# Fitting an antibody to a DUF2384 domain-containing protein

The target, a DUF2384 domain-containing protein from Gammaproteobacteria, presents a largely helical site where charged and nonpolar side chains lie close together. An antibody Fv must balance the reward for burying oily surface against the cost of stripping water from charges.

Target sequence: MADNDMTGIERTAIEWLETMRAEDRWNLTMDEMCVLLAASKDQYKTWLELASDEVDFELDEDTLMRASLLAGVHKALALTSPSGQEYAFFNRASKASPFDGRTAKELLLDEPSIEQLFLVRNYFGSRM

Starting Fv: VH: EVQLQQSGAELVRPGASVKLSCTASGFNIDLFYMHWVKQRPEQGLEWIGRIFALVGFSEYDPSFQGKATITADTSSNTAYLELSSLTSEDTAVYYCTRQFSRSRHPLAYWGQGTSVTVSS VL: DIQMTQSPASLSASVGETVTITCRASGNINNKLAWYQQKQGKSPQLLVYNANNLADGVPSRFSGSGSGTQYSLKINSLQPEDFGSYYCQHSAFLRRVTFGGGTKLEVK

This is the structural model for those sequences.
Amino acid sequence: MADNDMTGIERTAIEWLETMRAEDRWNLTMDEMCVLLAASKDQYKTWLELASDEVDFELDEDTLMRASLLAGVHKALALTSPSGQEYAFFNRASKASPFDGRTAKELLLDEPSIEQLFLVRNYFGSRM
Amino acid sequence: EVQLQQSGAELVRPGASVKLSCTASGFNIDLFYMHWVKQRPEQGLEWIGRIFALVGFSEYDPSFQGKATITADTSSNTAYLELSSLTSEDTAVYYCTRQFSRSRHPLAYWGQGTSVTVSS
Amino acid sequence: DIQMTQSPASLSASVGETVTITCRASGNINNKLAWYQQKQGKSPQLLVYNANNLADGVPSRFSGSGSGTQYSLKINSLQPEDFGSYYCQHSAFLRRVTFGGGTKLEVK
Repeated sequence: MADNDMTGIERTAIEWLETMRAEDRWNLTMDEMCVLLAASKDQYKTWLELASDEVDFELDEDTLMRASLLAGVHKALALTSPSGQEYAFFNRASKASPFDGRTAKELLLDEPSIEQLFLVRNYFGSRM
Repeated sequence: EVQLQQSGAELVRPGASVKLSCTASGFNIDLFYMHWVKQRPEQGLEWIGRIFALVGFSEYDPSFQGKATITADTSSNTAYLELSSLTSEDTAVYYCTRQFSRSRHPLAYWGQGTSVTVSS
Repeated sequence: DIQMTQSPASLSASVGETVTITCRASGNINNKLAWYQQKQGKSPQLLVYNANNLADGVPSRFSGSGSGTQYSLKINSLQPEDFGSYYCQHSAFLRRVTFGGGTKLEVK
């Protein structure tokens, strides 16, 4: 396809993640999102400004992987949850390992490693 | 070349559902936000919602929540709009449209529109 | 959400005249405003983006202006092909897309 290049995907990813911070979605503060992305608040604000100005930027490999895993978590929940409940399921506590009584949000903020993101994404993906 | 080809006109009964399609060429639909827009006869444009299929994200104008469902099928490069519980208020032309680029948000590419007529 | 108030709802003009259509946002939209032309029986077409940038292939007789909450589309020396409907549109990444109510430009 003529328009298959990945130009602007970083802008799209950051913009989408900012949409997901909403109180009726993941309900994350900017600081909390930065924890998940392994980014500083100054970096995140700069990315949002660049995206708004339609200026490309690069995410380092770690941050890009984290964004991809977070997208995978959401996609798994969107595919397996009743319409409109994917956000509630992200915020629902689970006794299953590795949650141990926490919500996905709580677990990931407590233990924001790439490994943990991967495990959470795979946990929800296995229920498909 | 970016093109959006929409399915043909629909004549449907009140209370039924209809599913409209929009097949893209020249780009991969799951990499872009795809939008749907309604236009009733002699009326303005109403935004229905959008989908970012790569991440399974969709968003609707509150007035279309429960009325419209937007989906995509990456293997056929096709976006869909399903309208449920049809009434005469749903008689309109429905457009699919794509943003200028993945991050440039003006709606630069438009399908030809699909006319839906709900017979009373 | 941002509401867009477009005026006038209809406008009659003759070929060769200059017209101005306005659009007001309920809050600051930071020039994230587009203008569309829709001819009878056709799909909308992008004319202007980011308040004042002409889309490719749009004649220079079209111009957009404004900032903050107030925006305008000006058409100098109207041509026969310019009659139709015009819509402003705000979209920001974090907000739902909103259109103005439209302006029908008719030949006098």

All structures and binding changes here come from computation, and none has been checked by experiment. Binder residues are marked VH or VL, and unmarked residues belong to the target. Numbering runs sequentially along each chain. Each candidate is built from and compared with the baseline, the best design so far.

## 1. VH p.Phe52Met and p.Phe57Tyr

Problem: Gain, loss or no change from these two CDR-H2 swaps?

Solution: A large predicted loss. In the baseline, VH Phe52 rests on target Thr12, and VH Phe57 lies against Trp16, Met20 and Arg25. The candidate cannot be placed reliably on the target. Losing one ring or adding a hydroxyl to the other may spoil the fit, but the effects cannot be separated.

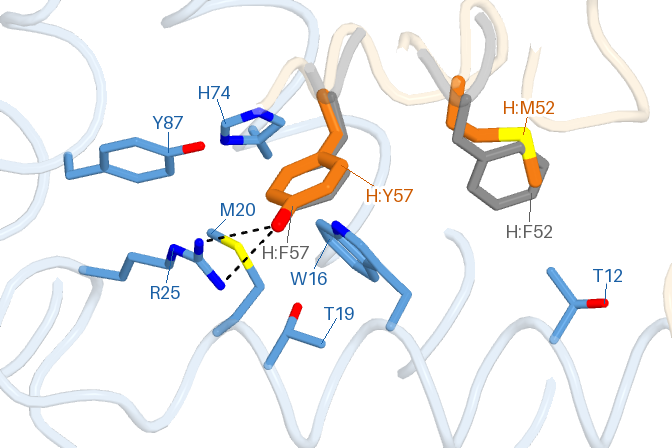
VH p.Phe52Met and p.Phe57Tyr near target Thr12, Trp16, Met20 and Arg25, with old side chains gray, new ones orange and target residues blue. Here and below, any dashes link polar atoms that lie close in one sampled model; only those that persist from model to model count as bonds in the text.

## 2. VH p.Arg102Ile

Problem: How does binding shift, if at all, with this CDR-H3 swap?

Solution: It is predicted to shift upward. The arginine forms a salt bridge with target Asp5, hydrogen-bonds to the Asp5 and Thr7 backbones, and touches Met6. Isoleucine gives up those polar links, packs against Met6 and Ile9, and keeps the backbone hydrogen bond to Thr12.

VH Asn28 also gains a backbone hydrogen bond to Asn4, while VH Leu31 meets Asn4 and Met6. Nonpolar packing seems to suit this patch, and the candidate becomes the baseline.

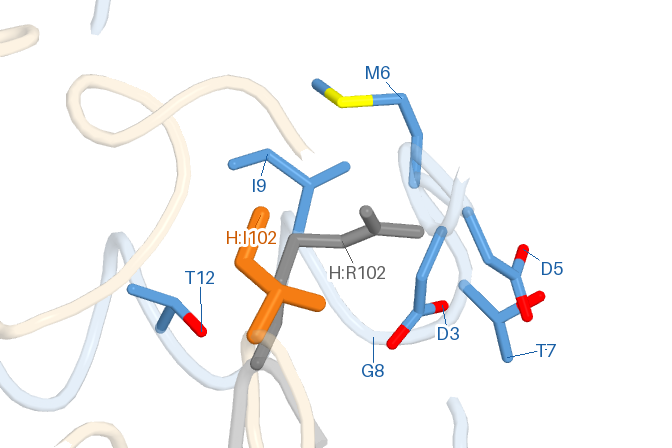
VH p.Arg102Ile near target Asp5, Met6, Thr7, Ile9 and Thr12.

## 3. VH p.Ile102Glu and p.Arg104Ile

Problem: Would these CDR-H3 swaps tighten or loosen the grip?

Solution: Loosen it sharply, by prediction. In the baseline, VH Ile102 covers target Met6 and Ile9, and VH Arg104 pairs with Glu54. No dependable arrangement emerges for the candidate. Putting a carboxylate against nonpolar side chains is a plausible cost, though the other swap may contribute.

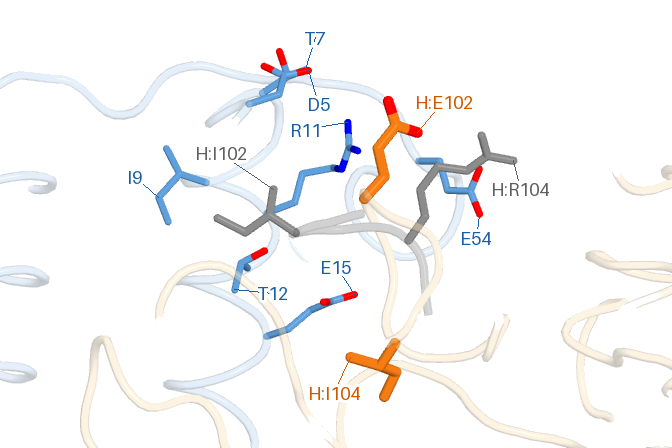
VH p.Ile102Glu and p.Arg104Ile overlaid on the baseline pose, near target Ile9, Thr12 and Glu54.

## 4. VH p.Val55Asp

Problem: Does this CDR-H2 swap leave binding unchanged?

Solution: No, predicted binding falls steeply. Valine sits against target Trp16 and Ala71, whereas the aspartate's contacts are uncertain. Those nonpolar neighbours would probably offer a charge little in exchange for its lost water.

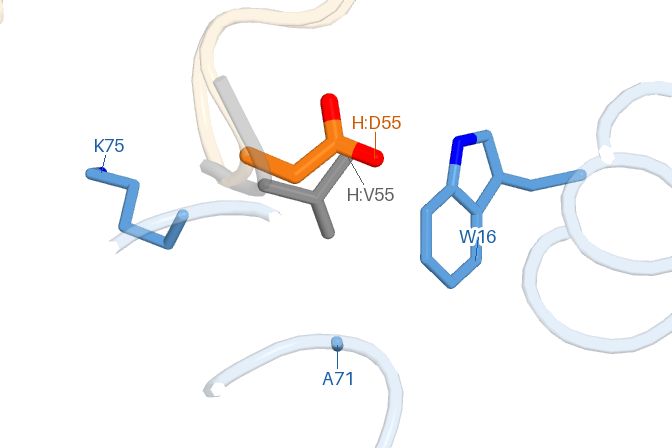
VH p.Val55Asp overlaid on the baseline pose, near target Trp16, Ala71 and Lys75.

## 5. VH p.Arg98His

Problem: Gain, loss or no change from histidine at the base of CDR-H3?

Solution: A large computed loss. Arginine forms a salt bridge with target Asp3, and the candidate yields no trustworthy complex. Histidine, shorter and mostly neutral, is unlikely to replace that pairing.

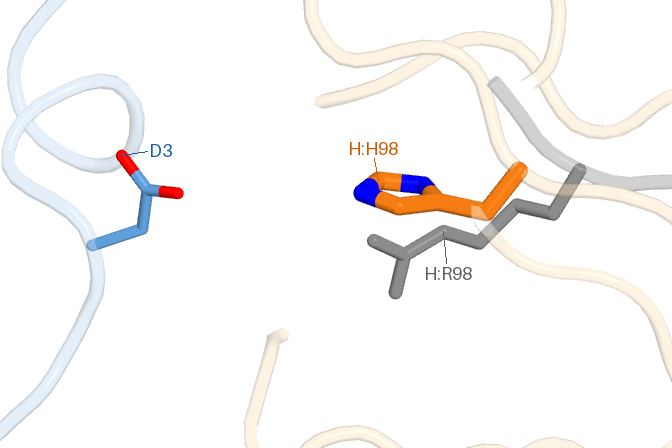
VH p.Arg98His beside target Asp3.

## 6. VH p.Arg104Gly and VL p.Arg96Leu

Problem: Can you tell how binding shifts, if at all, with these CDR-H3 and CDR-L3 swaps?

Solution: It shifts upward in the prediction. VH Arg104 loses its packing and salt bridge with target Glu54, and the glycine only grazes Arg11. VL position 96 has no consistent target contact before or after.

Elsewhere, VH Tyr33 gains contact with Thr12, VH Phe52 with Ile9, and VH Ile102 with Gly8, while VH residues 26 to 28 release Asp3 and Asn4. The loops may settle differently, but neither swap can take sole credit. Both enter the baseline.

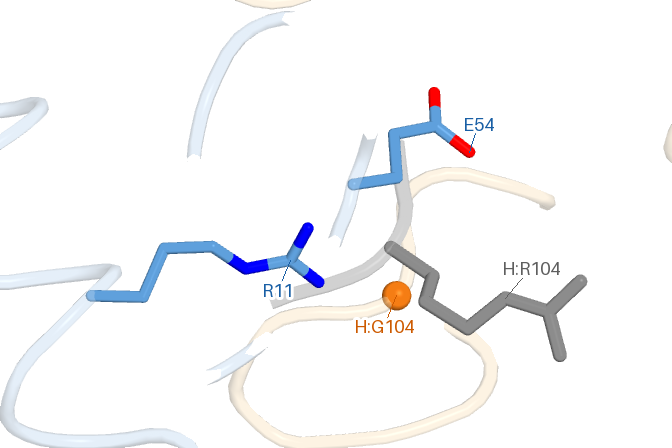
VH p.Arg104Gly near target Arg11 and Glu54.

## 7. VH p.Ile102Leu and VL p.Phe93Ile

Problem: Would these swaps tighten or loosen the hold on the target?

Solution: The modelled hold loosens greatly. VH Ile102 now contacts target Met6, Gly8 and Ile9, while VL Phe93 in CDR-L3 spans Glu15, Glu18, Leu48, Ala51 and Ser52. The candidate's placement is unresolved. Both replacements remain nonpolar, which suggests that shape matters in at least one position.

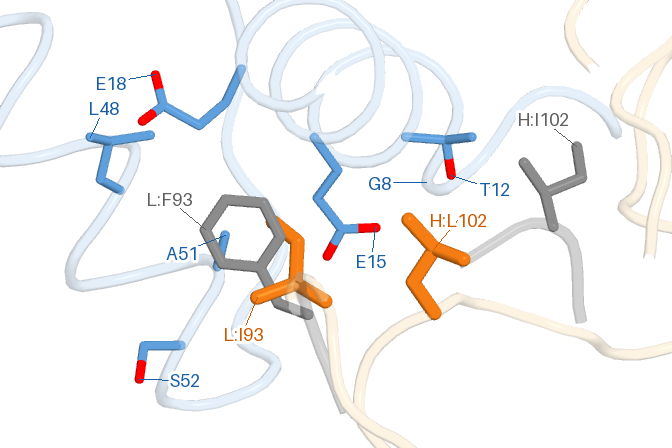
VH p.Ile102Leu and VL p.Phe93Ile overlaid on the baseline pose, near target Gly8, Thr12, Glu15 and Leu48.

## 8. VH p.Phe57Asn and p.Ile102His

Problem: Does this pair leave binding unchanged?

Solution: No, computed binding drops a long way. The baseline sets VH Phe57 against target Trp16, Met20 and Arg25, and VH Ile102 against Met6, Gly8 and Ile9. New contacts cannot be assigned with confidence, but more polar side chains may serve either patch poorly.

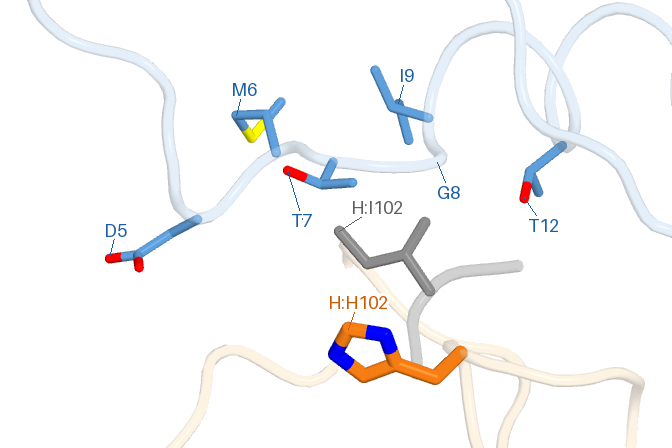
VH p.Ile102His overlaid on the baseline pose, near target Met6, Gly8 and Ile9.

## 9. VH p.Val55Tyr

Problem: Gain, loss or no change from tyrosine in CDR-H2?

Solution: Essentially no predicted change. Tyrosine keeps valine's contacts with target Trp16 and Ala71 and adds Ala13. VH Phe57 picks up Thr19 and VL Leu94 picks up Glu15, but VH Tyr33, VH Phe52 and VH Ile102 each give up some packing. These changes may cancel, and the baseline keeps valine.

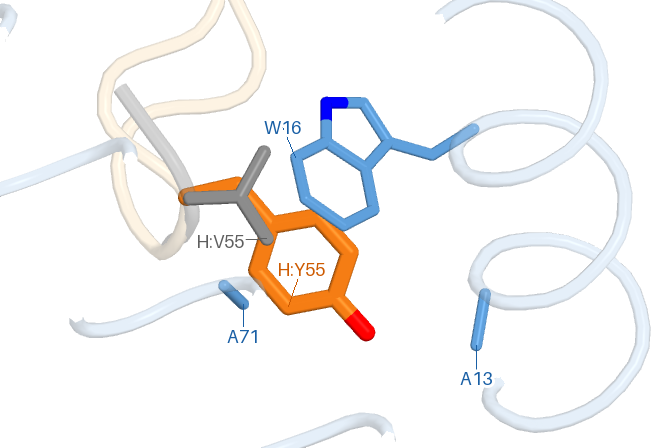
VH p.Val55Tyr near target Ala13, Trp16 and Ala71.

## 10. VH p.Ile102Arg

Problem: How does binding shift, if at all, when the original arginine returns?

Solution: It shifts far downward in the prediction. Isoleucine's packing and backbone bond to target Thr12 disappear, and arginine merely brushes Glu54. Neighbouring VH Ser103 loses its Gly8 contact and its hydrogen bonds to Arg11 and Asp56. Arginine does not recover its starting partners, perhaps because the surrounding loops have changed.

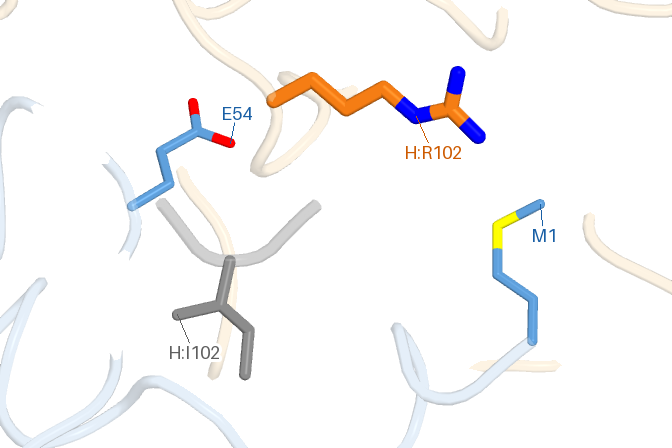
VH p.Ile102Arg near target Met1 and Glu54, with the baseline binder overlaid on the new pose.

## 11. VH p.Val55Ile

Problem: Would one extra carbon here tighten or loosen the grip?

Solution: Loosen it, as modelled. Isoleucine touches target Trp16 and Ala71 just as valine does. VH Leu54 gains a backbone hydrogen bond to Lys75, but VH Phe52 loses Ile9 and Trp16. Since the larger tyrosine is tolerated, isoleucine's shape is a likelier cause than its size.

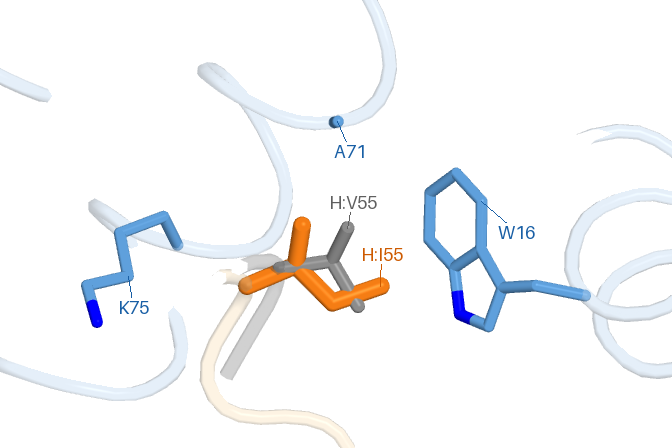
VH p.Val55Ile near target Trp16, Ala71 and Lys75.

## 12. VH p.Tyr33His and p.Ile102Leu

Problem: Do these CDR-H1 and CDR-H3 swaps leave binding unchanged?

Solution: No, expected binding goes down heavily. VH Tyr33 leans on target Thr12, beside the patch covered by VH Ile102, and the candidate finds no convincing fit. Leucine at VH 102 also features in candidate 7, but both cases include another swap, so its role remains unproven.

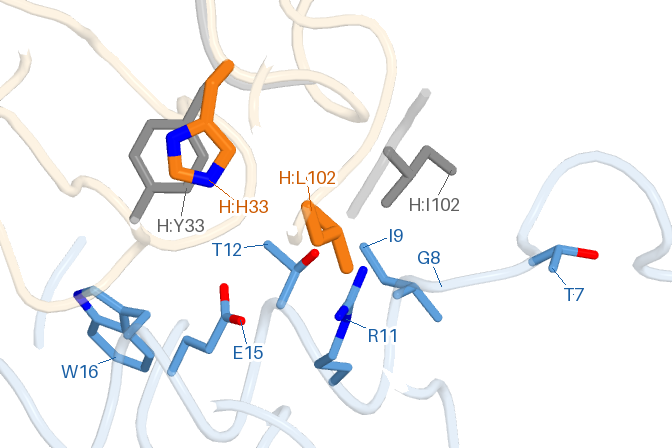
VH p.Tyr33His and p.Ile102Leu overlaid on the baseline pose, near target Gly8, Ile9 and Thr12.

## 13. VL p.Phe93Arg

Problem: Gain, loss or no change from arginine in CDR-L3?

Solution: A large predicted loss. Phenylalanine lies across target Glu15, Glu18, Leu48, Ala51 and Ser52, while arginine's position cannot be established. Despite the nearby acids, this surface appears to favor a flat nonpolar ring over a flexible cation.

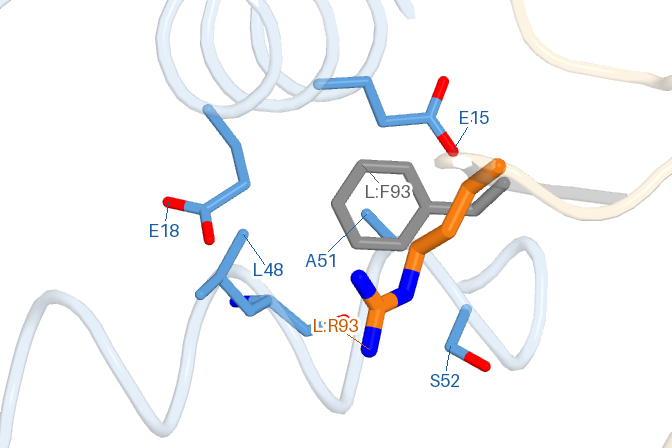
VL p.Phe93Arg near target Glu15, Glu18, Leu48, Ala51 and Ser52.

## 14. VH p.Gly56Ala

Problem: Can you say how binding shifts, if at all, with this added methyl in CDR-H2?

Solution: Predicted binding stays about level. Alanine preserves glycine's backbone hydrogen bond to target His74 and adds packing against Lys75, but VH Ala53 loses its backbone bond to that lysine. The trade appears even, and the baseline keeps glycine.

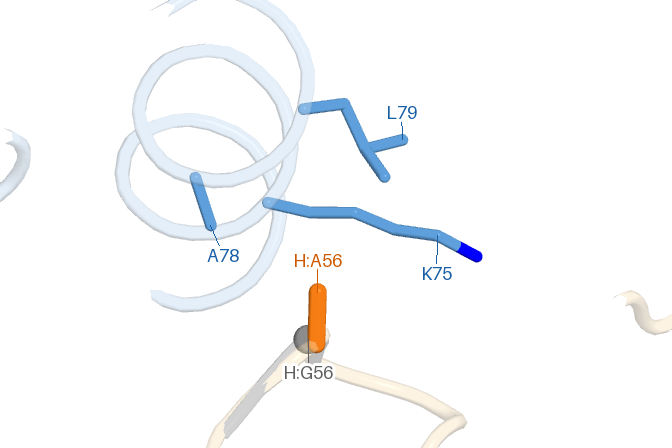
VH p.Gly56Ala near target Lys75, Ala78 and Leu79.

## 15. VL p.Lys32Arg

Problem: Would this CDR-L1 swap tighten or loosen the grip?

Solution: Tighten it, by prediction. Lysine hydrogen-bonds to the backbone of target Ser52 and rests against Glu54. Arginine keeps both contacts and adds a salt bridge to Glu54, probably because its broad guanidinium group can serve both partners. The swap joins the baseline.

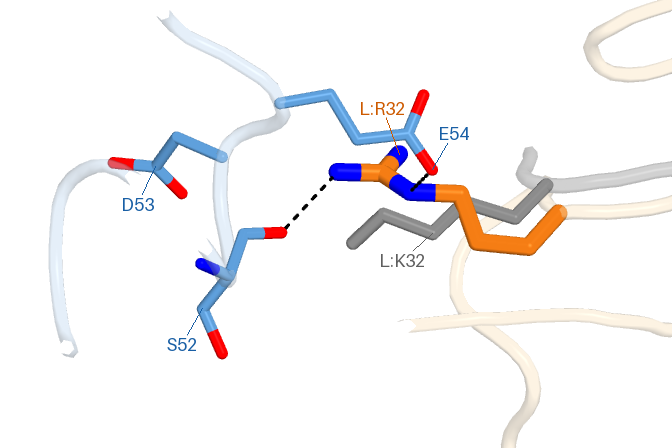
VL p.Lys32Arg near target Ser52, Asp53 and Glu54.

## 16. VL p.Leu94Lys

Problem: Does this CDR-L3 swap leave binding unchanged?

Solution: No, computed binding goes down. Lysine retains leucine's packing against target Glu18 and adds a salt bridge, so the contacts do not explain the decline. Partly dehydrating the new charge may cost more than the pairing returns.

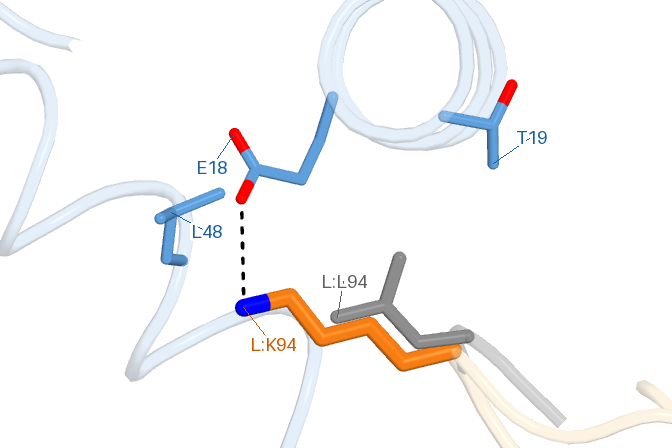
VL p.Leu94Lys near target Glu18, Thr19 and Leu48.

## What the target wants

The best design is candidate 15, which carries VH p.Arg102Ile, VH p.Arg104Gly, VL p.Lys32Arg and VL p.Arg96Leu. It is predicted to bind far better than the start, and its interface is modelled with confidence.

Final Fv: VH: EVQLQQSGAELVRPGASVKLSCTASGFNIDLFYMHWVKQRPEQGLEWIGRIFALVGFSEYDPSFQGKATITADTSSNTAYLELSSLTSEDTAVYYCTRQFSISGHPLAYWGQGTSVTVSS VL: DIQMTQSPASLSASVGETVTITCRASGNINNRLAWYQQKQGKSPQLLVYNANNLADGVPSRFSGSGSGTQYSLKINSLQPEDFGSYYCQHSAFLRLVTFGGGTKLEVK

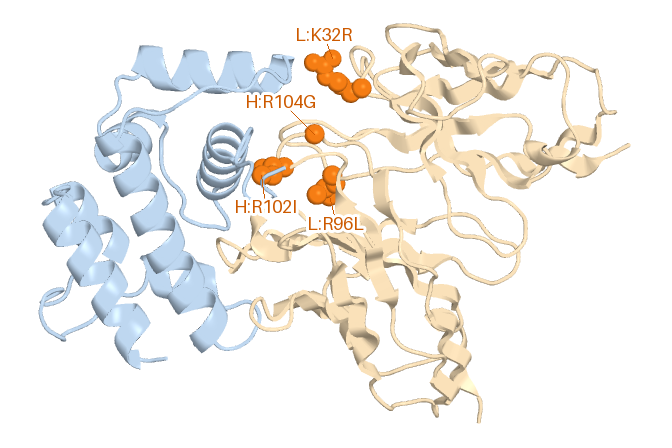
The final complex, with the target pale blue, the binder pale orange and side chains that differ from the start as orange spheres.

The predictions favor well-fitted nonpolar side chains: isoleucine at VH 102 against target Met6, Gly8 and Ile9, and phenylalanine at VL 93 across Glu15, Glu18, Leu48 and Ala51. Around target Trp16, they support keeping VH Phe52 and VH Phe57, although neither is tested alone. VH 55 accepts valine or tyrosine, fares worse with isoleucine and far worse with aspartate.

Among polar contacts, they favor arginine at VL 32 for target Ser52 and Glu54. The final interface also pairs VH Glu59 with Arg25 and hydrogen-bonds VH Ser103 to Arg11 and Asp56, and the CDR-H2 backbone to His74 and Lys75. VH Arg98 is preferred over histidine, although its Asp3 bridge is absent from the final complex. VH Gly104 and VL Leu96 are supported only as a pair.

The predictions argue against placing charges on the packing sites at VH 55, VH 102 and VL 93, and against adding a positive side chain, as at VL 94, merely because a target acid lies nearby.